# Substitutions in a minibinder against a DUF2750 domain-containing protein

The starting design is a 91-residue minibinder that lays one strand alongside a strand of its target, a DUF2750 domain-containing protein from Bacteroidota. The binder's helices rest against the neighbouring loops and helices of the target.

Target sequence: MLTSKQIDEILAKTPLKRYKYFMRTAVKEEQIWSLSNDEGWLLLDLASNQDKSAFAVFPHEEFAEIFHRQVGYEGFSAVPLDLYEFIEWLDGLEAEHIEVAVFPTPDLQSVVVRAAHLKDDFQAEFDKDKDENED

Starting binder sequence: MKTREELVEEIRELLIKLLKSNDEEERRELKRKIVELFRQIVALPPSDEDGYYVEAVGAGLAEEFFERLMNMPDEEFIQIMKRAFGPPEIQ

Folding the sequences together gives this model.
């Protein structure tokens, strides 16, 4: 369980640093978090193109809950997702042209990437994890 | 056009005033100004950092979201702003 100080320190990271924190954490925990209700997953519109949607992901339950409390989507709650099931699902998200909003924070800012790009980044992260002699 | 850093600094200055205010009308006006600056941040164009786009998400609920910010208790509002934009520097 994260302390309040840890939460604030992590939230203070730049969006790219939060992206890398998410990647590292997801691989370590073999789990990610998102927001779901009884009918499905939360999809967010993008400021750049409101006709596009993004699937929001978080490294820990606490951050999904913080974001959800702020945006106030009725009936949603934080839900864990197995990392490897999520990675498999990225092919489907890519085919549907749904992007991924990685670790959005209360200022509504997020790294937004194509699902295929995120899948490639996970492969790179696994390769780093296997080679423990990297500098 | 103001940068994100300029808008965040203005929000932090207003948060200091809000933390010190005991006048209900003044507090509501300070919240309104903070929310207006937040709207400007959400409206900023996407940025690129090392090939990763950073942009606002969830803006389609912006009016409902900002209305909720205006109507919540001040202490909850302050907590959300601190998490969004960092604590103001206390002098």
């Amino acid at each position: 369980m994260l302390t309040s100080k840890q939460i604030d320190e992590i939230l203070a990271k730049t969006p790219l640093k939060r992206y890398k924190y998410f990647m590292r954490t997801a691989v370590k925990e073999e789990q990610i978090w998102s927001l779901s209700n009884d009918e499905g997953w939360l999809l967010l519109d993008l400021a750049s193109n409101q006709d596009k949607s993004a699937f929001a992901v978080f490294p820990h339950e606490e951050f999904a809950e913080i974001f959800h409390r702020q945006v106030g989507y009725e009936g949603f709650s934080a839900v864990p997702l197995d990392l490897y099931e999520f990675i498999e699902w990225l092919d489907g998200l890519e085919a549907e042209h749904i992007e991924v909003a990685v670790f959005p924070t209360p200022d509504l800012q997020s790294v937004v990437v194509r699902a295929a790009h995120l899948k490639d980044d996970f492969q790179a992260e696994f390769d780093k994890d296997k080679d423990e002699n990297e500098d | 056009m103001k940068t994100r850093e300029e808008l965040v600094e203005e929000i932090r200055e207003l948060l200091i005033k809000l933390l010190k205010s005991n006048d209900e009308e003044e507090r509501r006006e300070l919240k309104r100004k903070i929310v207006e600056l937040f709207r400007q941040i959400v409206a900023l164009p996407p940025s690129d950092e090392d090939g990763y786009y950073v942009e606002a998400v969830g803006a389609g609920l912006a009016e409902e979201f900002f209305e909720r910010l205006m109507n919540m208790p001040d202490e909850e509002f302050i907590q959300i702003m601190k998490r969004a934009f960092g604590p103001p520097e206390i002098q």

Binder Tyr53, Glu55 and Val57 pair through backbone hydrogen bonds with target Val112, Ser110 and Leu108. Binder Ala56 and Gly58 pair in the same way with Ala47 and Asp45 in a target loop.

All structures and binding effects here are predictions from computer-generated interfaces, not measurements. Each round makes one or more substitutions in the binder, working from the best design so far.

## Round 1: p.Phe85Val

Phe85, in binder helix 4, lies against target Asp107. The complex bearing p.Phe85Val is predicted to be looser than the starting one.

Val85 finds no lasting partner, and binder Arg83 loses contact with target Ile66. Valine is probably too short to reach the surface that the ring covers. The starting design stands.

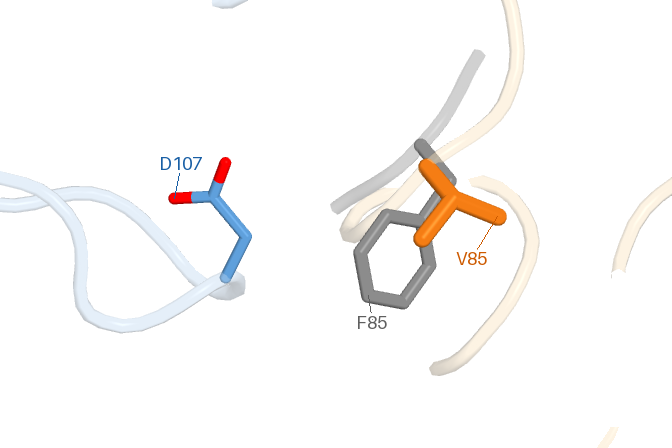
The p.Phe85Val site beside target Asp107, with the old side chain in gray, the new one in orange and target residues in blue. In every panel, a dashed line is a polar contact in that particular model; the text follows the consensus of the predictions, so the two can differ.

## Round 2: p.Arg68Tyr + p.Ala84Lys + p.Phe85Val

Binder Arg68 hydrogen-bonds to the backbone of target Val71. In helix 4, Ala84 touches target Pro106 and Asp107, and Phe85 also meets that aspartate. Carrying these substitutions, the modelled complex appears less stable than the starting one.

Tyr68 only grazes target Arg69 and Gln70. Lys84 keeps alanine's partners and bonds to the Pro106 backbone, but Val85 again sits out of contact. Since p.Phe85Val is unfavorable alone, it may account for the result. None of the three is kept.

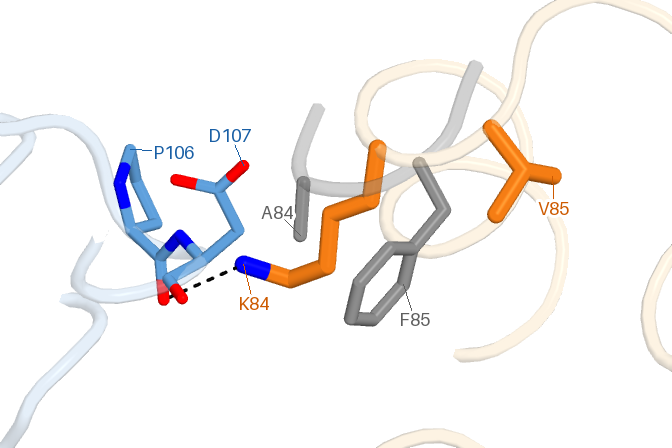
The p.Ala84Lys + p.Phe85Val sites with target Pro106 and Asp107.

## Round 3: p.Ala56Ser + p.Phe65Val

Ala56, in binder strand 2, pairs with the backbone of target Ala47. Phe65, in helix 3, rests on target Gln70, Val71 and Leu108. Predicted binding after the two substitutions is improved.

Ser56 keeps the pairing and adds a hydrogen bond to target Gln109, while Val65 gives up target Leu108. The new hydroxyl is a plausible source of the gain, although neither substitution is tested alone. Both are carried forward.

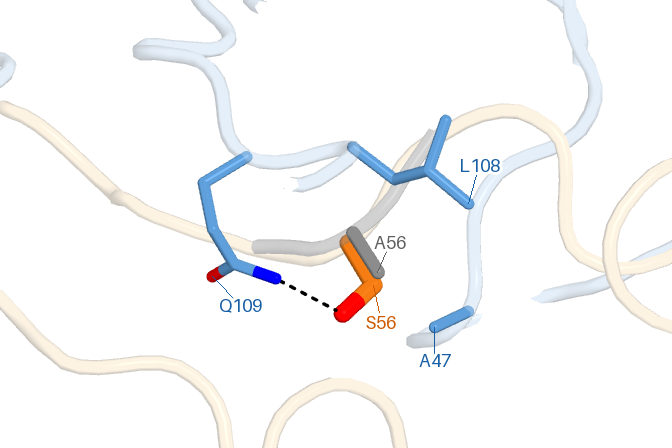
The p.Ala56Ser site with target Ala47, Leu108 and Gln109.

## Round 4: p.Tyr53Arg

Tyr53, in binder strand 2, engages target Val112 through backbone pairing. The p.Tyr53Arg change is predicted to help binding.

Arg53 preserves the pairing and forms a salt bridge with target Glu99. Binder Glu49 also gains a bond to the backbone of target Leu16. The likely benefit is that a long, positive side chain reaches a carboxylate that tyrosine leaves unused. Arg53 is kept.

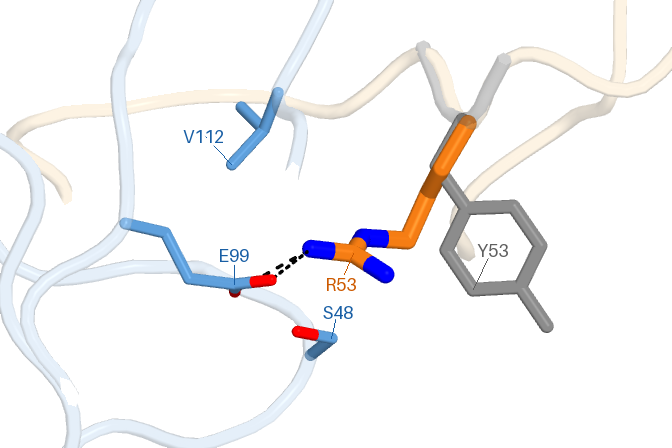
The p.Tyr53Arg site with target Ser48, Glu99 and Val112.

## Round 5: p.Glu55Gln

Glu55, in the same strand, lies against target Leu46 and Val112 and hydrogen-bonds to target Ala47, Ser48 and Ser110. Per the model, binding after p.Glu55Gln moves neither up nor down to any clear degree.

Gln55 reproduces all of these contacts, which suggests that shape and hydrogen bonding matter more here than negative charge. Glu55 stays.

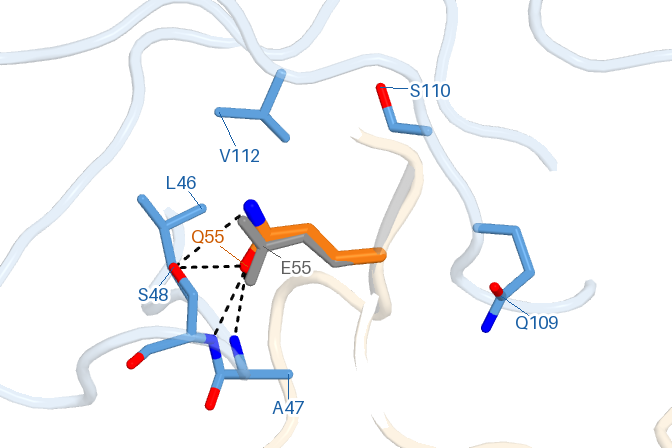
The p.Glu55Gln site with target Leu46, Ala47, Ser48, Ser110 and Val112.

## Round 6: p.Ala84Arg

Binder Ala84 sits against the target loop at Pro106 and Asp107. Computationally, the binder carrying p.Ala84Arg binds far less favorably than the best design so far.

Arg84 touches only Pro106 and makes no salt bridge with Asp107, and binder Phe38 loses a contact with target Leu108. The long side chain probably disturbs a close fit, and a nearby opposite charge does not guarantee an ion pair. Alanine is retained.

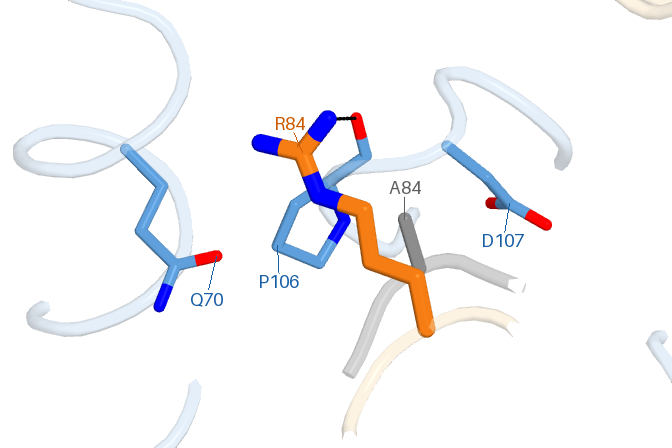
The p.Ala84Arg site with target Gln70, Pro106 and Asp107.

## Round 7: p.Arg4Leu

Arg4, in binder helix 1, forms a salt bridge with target Asp107. The modelled complex bearing p.Arg4Leu is about as tight as that of the best design so far.

Leu4 has no persistent contact with the target. The salt bridge therefore seems to contribute little, as is common when water competes for both charges. The substitution is not adopted.

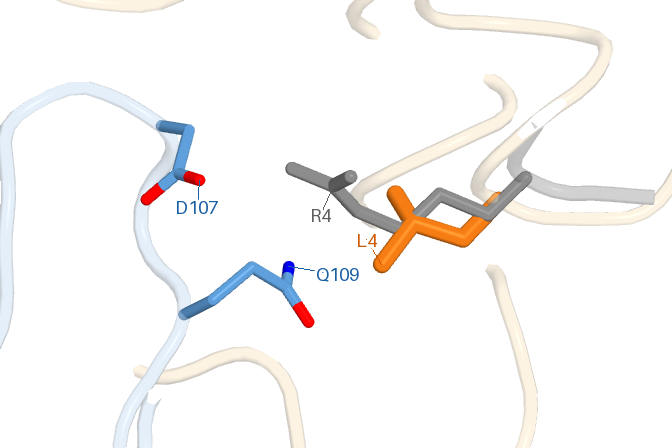
The p.Arg4Leu site with target Asp107 and Gln109.

## Round 8: p.Ala84Leu

Binder Ala84, against target Pro106 and Asp107, now becomes a branched hydrophobic residue. Carrying p.Ala84Leu, the computed complex appears less stable than that of the best design so far.

Leu84 keeps both partners, and some contacts form elsewhere, but binder Phe38 again parts from target Leu108. Because uncharged leucine shares this effect with arginine, bulk is the likelier problem. Ala84 stays.

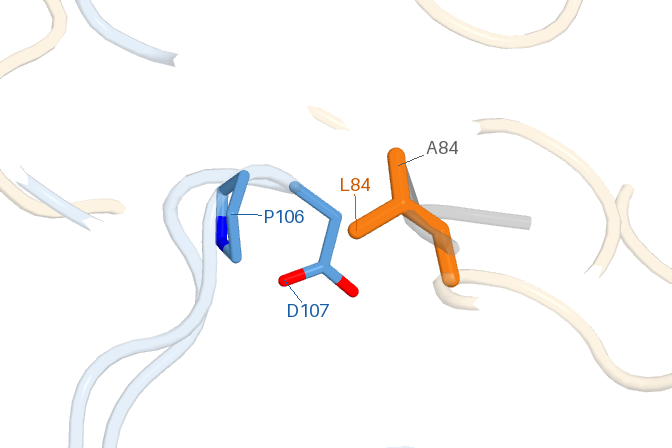
The p.Ala84Leu site with target Pro106 and Asp107.

## Round 9: p.Glu49Ile + p.Gly60Arg

Glu49, in binder strand 1, touches target Leu16 and bonds to its backbone. Gly60, in helix 3, bonds through its own backbone to target Asp45. Predicted binding after the pair is essentially unchanged.

Ile49 merely brushes Leu16, while Arg60 keeps the backbone bond and leans on Asp45. A small loss and a small gain may cancel, or neither may matter. The pair is set aside.

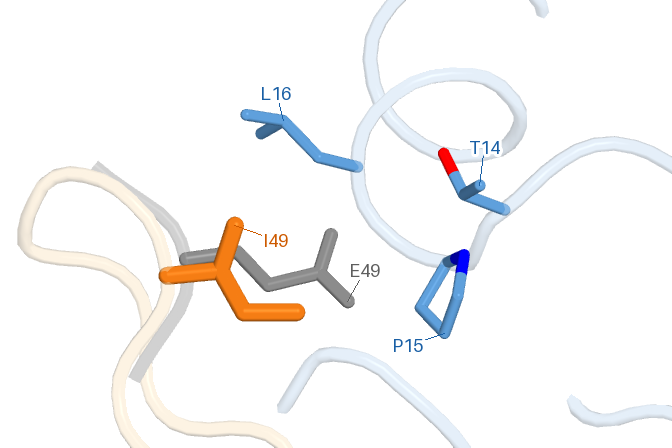
The p.Glu49Ile site with target Thr14, Pro15 and Leu16.

## Round 10: p.Leu61Val

Leu61, in binder helix 3, rests against target Tyr73. The p.Leu61Val change is expected to help binding.

Val61 still meets that ring, and binder Val42 regains contact with target Leu108. The shorter side chain may let the binder settle more snugly, though the contacts offer only a partial explanation. Val61 is carried forward.

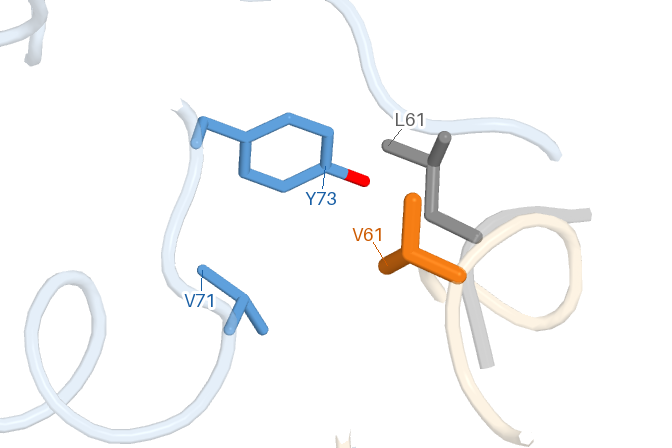
The p.Leu61Val site with target Val71 and Tyr73.

## Round 11: p.Phe38His

Phe38, in binder helix 2, covers target Asp107 and Leu108. Per the model, binding after p.Phe38His moves sharply downward.

His38 hydrogen-bonds to the backbone of target Asp107 but loses the packing against both residues. A polar bond apparently cannot replace the larger, nonpolar ring against this loop. Phe38 is retained.

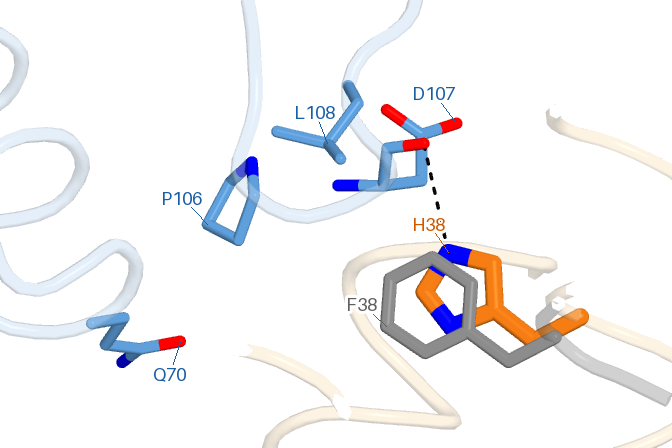
The p.Phe38His site with target Gln70, Pro106, Asp107 and Leu108.

## Round 12: p.Phe38His + p.Ile80Val

Binder Phe38, on target Asp107 and Leu108, is changed together with Ile80, a helix 4 residue that only skims target Gln70. Computationally, this binder binds much less favorably than the best design so far.

His38 makes only glancing contact with target Gln70, Pro106 and Asp107, and Val80 remains as marginal as isoleucine. Given round 11, losing phenylalanine is the probable cause. Neither substitution is kept.

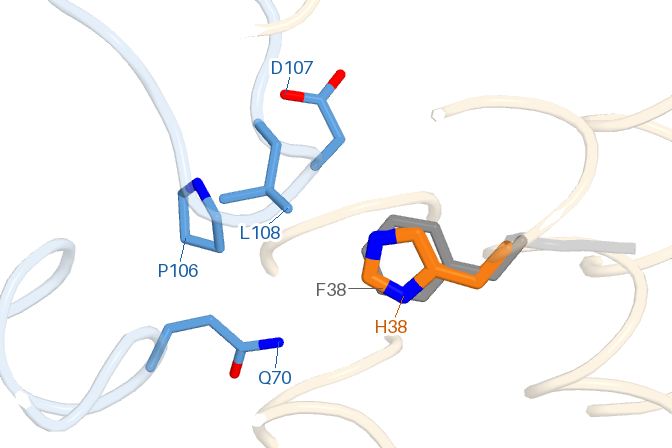
The p.Phe38His site among target Gln70, Pro106, Asp107 and Leu108.

## Round 13: p.Arg4Tyr + p.Ala59Pro + p.Gly60Ala

Binder Arg4 forms its salt bridge with target Asp107, while Ala59 and Gly60, at the start of binder helix 3, offer backbone hydrogen bonds to target Asp45. The complex bearing all three substitutions is predicted to be tighter than that of the best design so far.

Tyr4 hydrogen-bonds to target Asp107 and touches target Gln109, as binder Ile41 now does too. Pro59, lacking an amide hydrogen, trades its bond for packing against target Asp45 and Leu46, and Ala60 keeps its bond. Proline suits a helix's first turn and alanine favors helices more than glycine does, so stiffening may add to the new packing. The individual effects cannot be separated, and all three are carried forward.

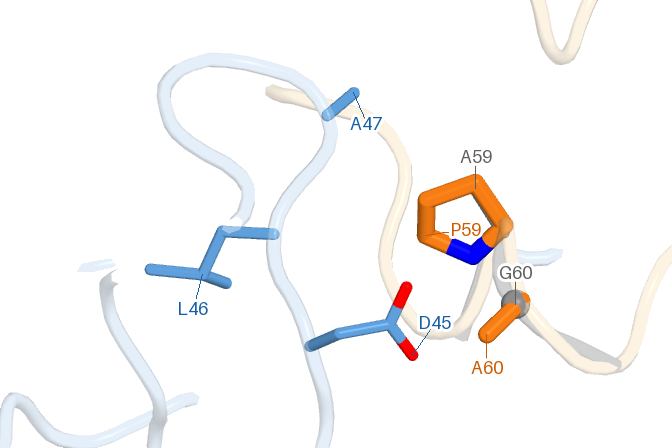
The p.Ala59Pro + p.Gly60Ala sites with target Asp45, Leu46 and Ala47.

## Round 14: p.Ala84Phe

An aromatic residue replaces binder Ala84 beside target Pro106 and Asp107. Carrying p.Ala84Phe, the modelled complex appears far less stable than that of the best design so far.

Phe84 reaches only Pro106. Binder Phe38 loses target Leu108, and binder Val57 loses target Phe67. As with arginine and leucine, extra volume seems to push neighbouring contacts apart. Alanine stays.

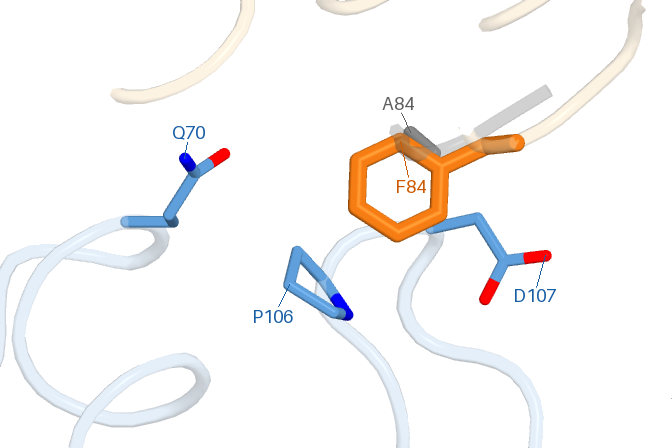
The p.Ala84Phe site with target Gln70, Pro106 and Asp107.

## Round 15: p.Glu49Asp

Binder Glu49, which at this stage simply rests on target Leu16, is shortened by one methylene group. Computed binding after p.Glu49Asp is about the same.

Asp49 makes the same contact, so side-chain length appears unimportant here. Glu49 remains.

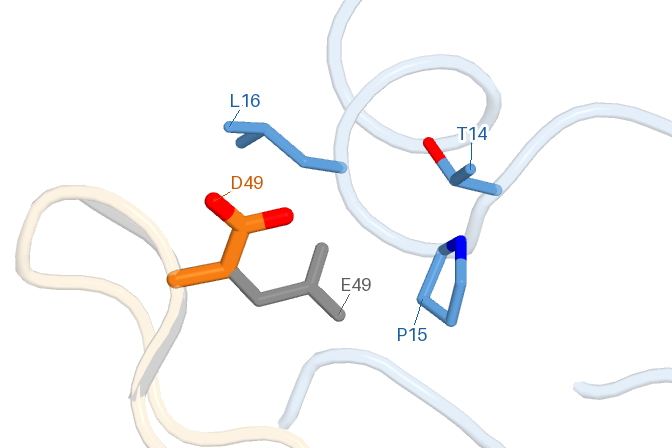
The p.Glu49Asp site with target Thr14, Pro15 and Leu16.

## Round 16: p.Phe38His + p.Glu55Tyr

Binder Phe38 lies on target Asp107 and Leu108, and the side chain of binder Glu55 hydrogen-bonds to target Ala47 and Ser48. The combined change is predicted to hurt binding severely.

His38 touches only Leu108. Tyr55 keeps its strand pairing and its packing with target Leu46 and Val112, but loses the bonds to Ala47 and Ser48. Binder Arg53 also loses its salt bridge with target Glu99. These losses look costly, but p.Phe38His alone gives a large drop, so tyrosine's share is unknown. Both are discarded.

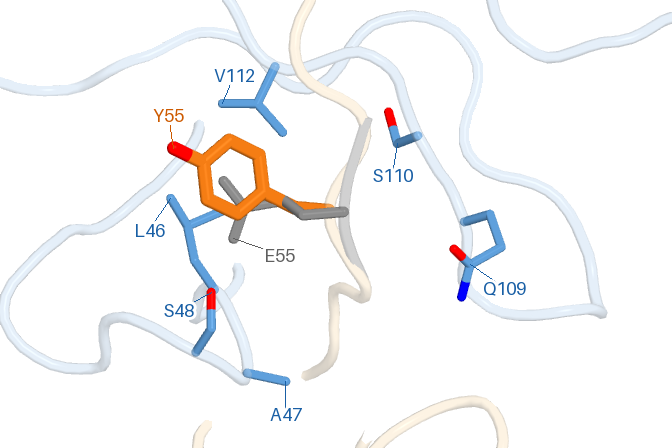
The p.Glu55Tyr site with target Leu46, Ala47, Ser48, Ser110 and Val112.

## Round 17: p.Ser56Leu

Binder Ser56 pairs with target Ala47 and hydrogen-bonds to target Gln109. Per the model, binding after p.Ser56Leu moves steeply downward.

Leu56 keeps the pairing and presses on target Leu108 and Gln109, but cannot make the side-chain bond. Binder Ile41 loses target Gln109, and binder Val42 and Val57 lose their packing with target Leu108. Leucine probably crowds out its neighbours. Ser56 is retained.

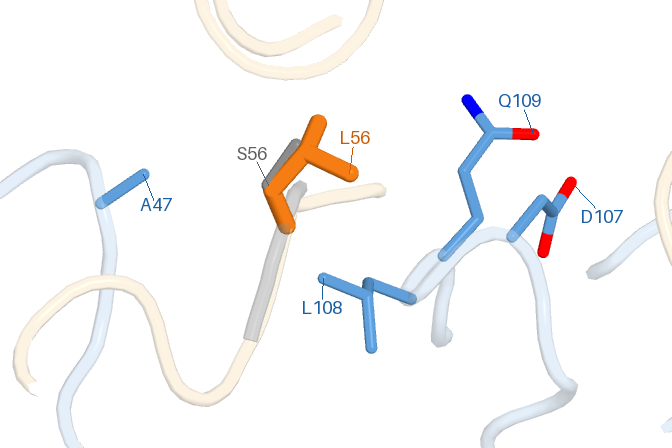
The p.Ser56Leu site with target Ala47, Asp107, Leu108 and Gln109.

## Round 18: p.Val42Tyr

Val42, in binder helix 2, touches target Leu108. Computationally, the binder carrying p.Val42Tyr binds comparably to the best design so far.

Tyr42 keeps that contact and adds target Ala47, and binder helix 3 gains contacts with target Val71 and Tyr73. However, binder Tyr4 and Ile41 come away from target Gln109, and binder Glu55 loses its bond to target Ala47. Gains and losses seem to balance, and Val42 stays.

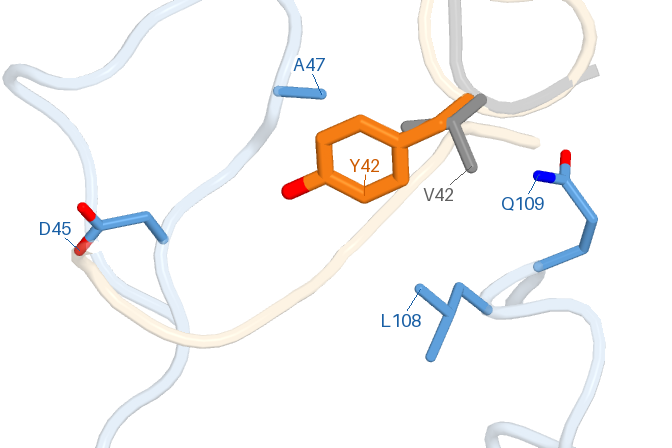
The p.Val42Tyr site with target Asp45, Ala47, Leu108 and Gln109.

## Round 19: p.Arg68Asn

Arg68, in binder helix 3, now hydrogen-bonds to the backbone of target Gln70. The complex bearing p.Arg68Asn is predicted to be looser than that of the best design so far.

Asn68 has no stable partner, and binder Tyr4 and Ile41 lose target Gln109. Asparagine is probably too short to span the gap to the target backbone. Arg68 is kept.

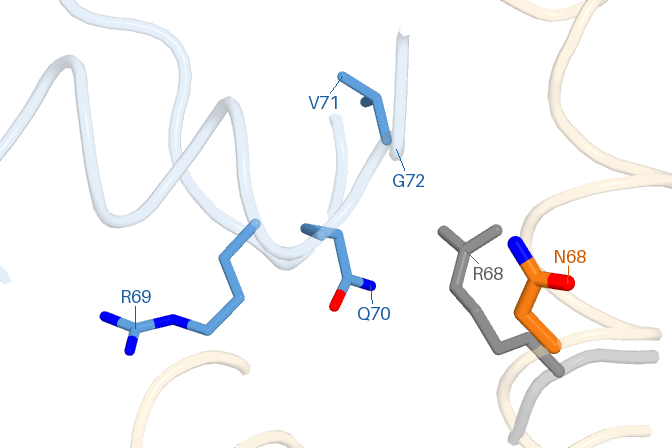
The p.Arg68Asn site with target Arg69, Gln70, Val71 and Gly72.

## The resulting design

The best design overall comes from round 13 and carries p.Arg4Tyr + p.Tyr53Arg + p.Ala56Ser + p.Ala59Pro + p.Gly60Ala + p.Leu61Val + p.Phe65Val. It is predicted to bind far better than the starting design, and its interface is modelled with confidence.

Final binder sequence: MKTYEELVEEIRELLIKLLKSNDEEERRELKRKIVELFRQIVALPPSDEDGYRVESVGPAVAEEVFERLMNMPDEEFIQIMKRAFGPPEIQ

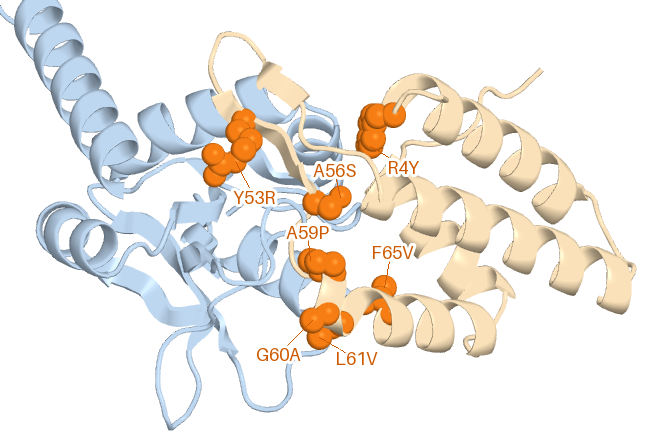
The whole final complex, with the target in pale blue, the binder in pale orange and the side chains that differ from the start as orange spheres.

## What this target wants from a binder

The predictions favor an interface built on binder residues 52 to 58, paired with both the target strand around Ser110 and the target loop around Ala47. Binder Tyr52 lies among target Leu16, Tyr19, Val111, Val113 and His117, and binder Val57 meets target Leu44, Phe67 and Leu108. Both look like anchors, though neither is varied. Between them, the favored side chains are arginine at 53 for target Glu99, glutamate or glutamine at 55 for target Ala47 and Ser48, and a small residue such as serine at 56 for target Gln109.

Against the target loop from Pro106 to Leu108, the predictions favor phenylalanine at binder positions 38 and 85 and a compact alanine at 84. In binder helix 3, they favor valine over leucine at 61 and a long hydrogen-bond donor, arginine, at 68. Binder Tyr4, Pro59 and Ala60 are supported only as a group, and Val65 only alongside Ser56. Positions 4, 42 and 49 appear tolerant of change.

The changes to avoid, by these predictions, are bulk at binder positions 56 and 84, histidine at 38, and shorter side chains at 68 and 85. A substitution is best judged by what happens to its neighbours' contacts as well as its own.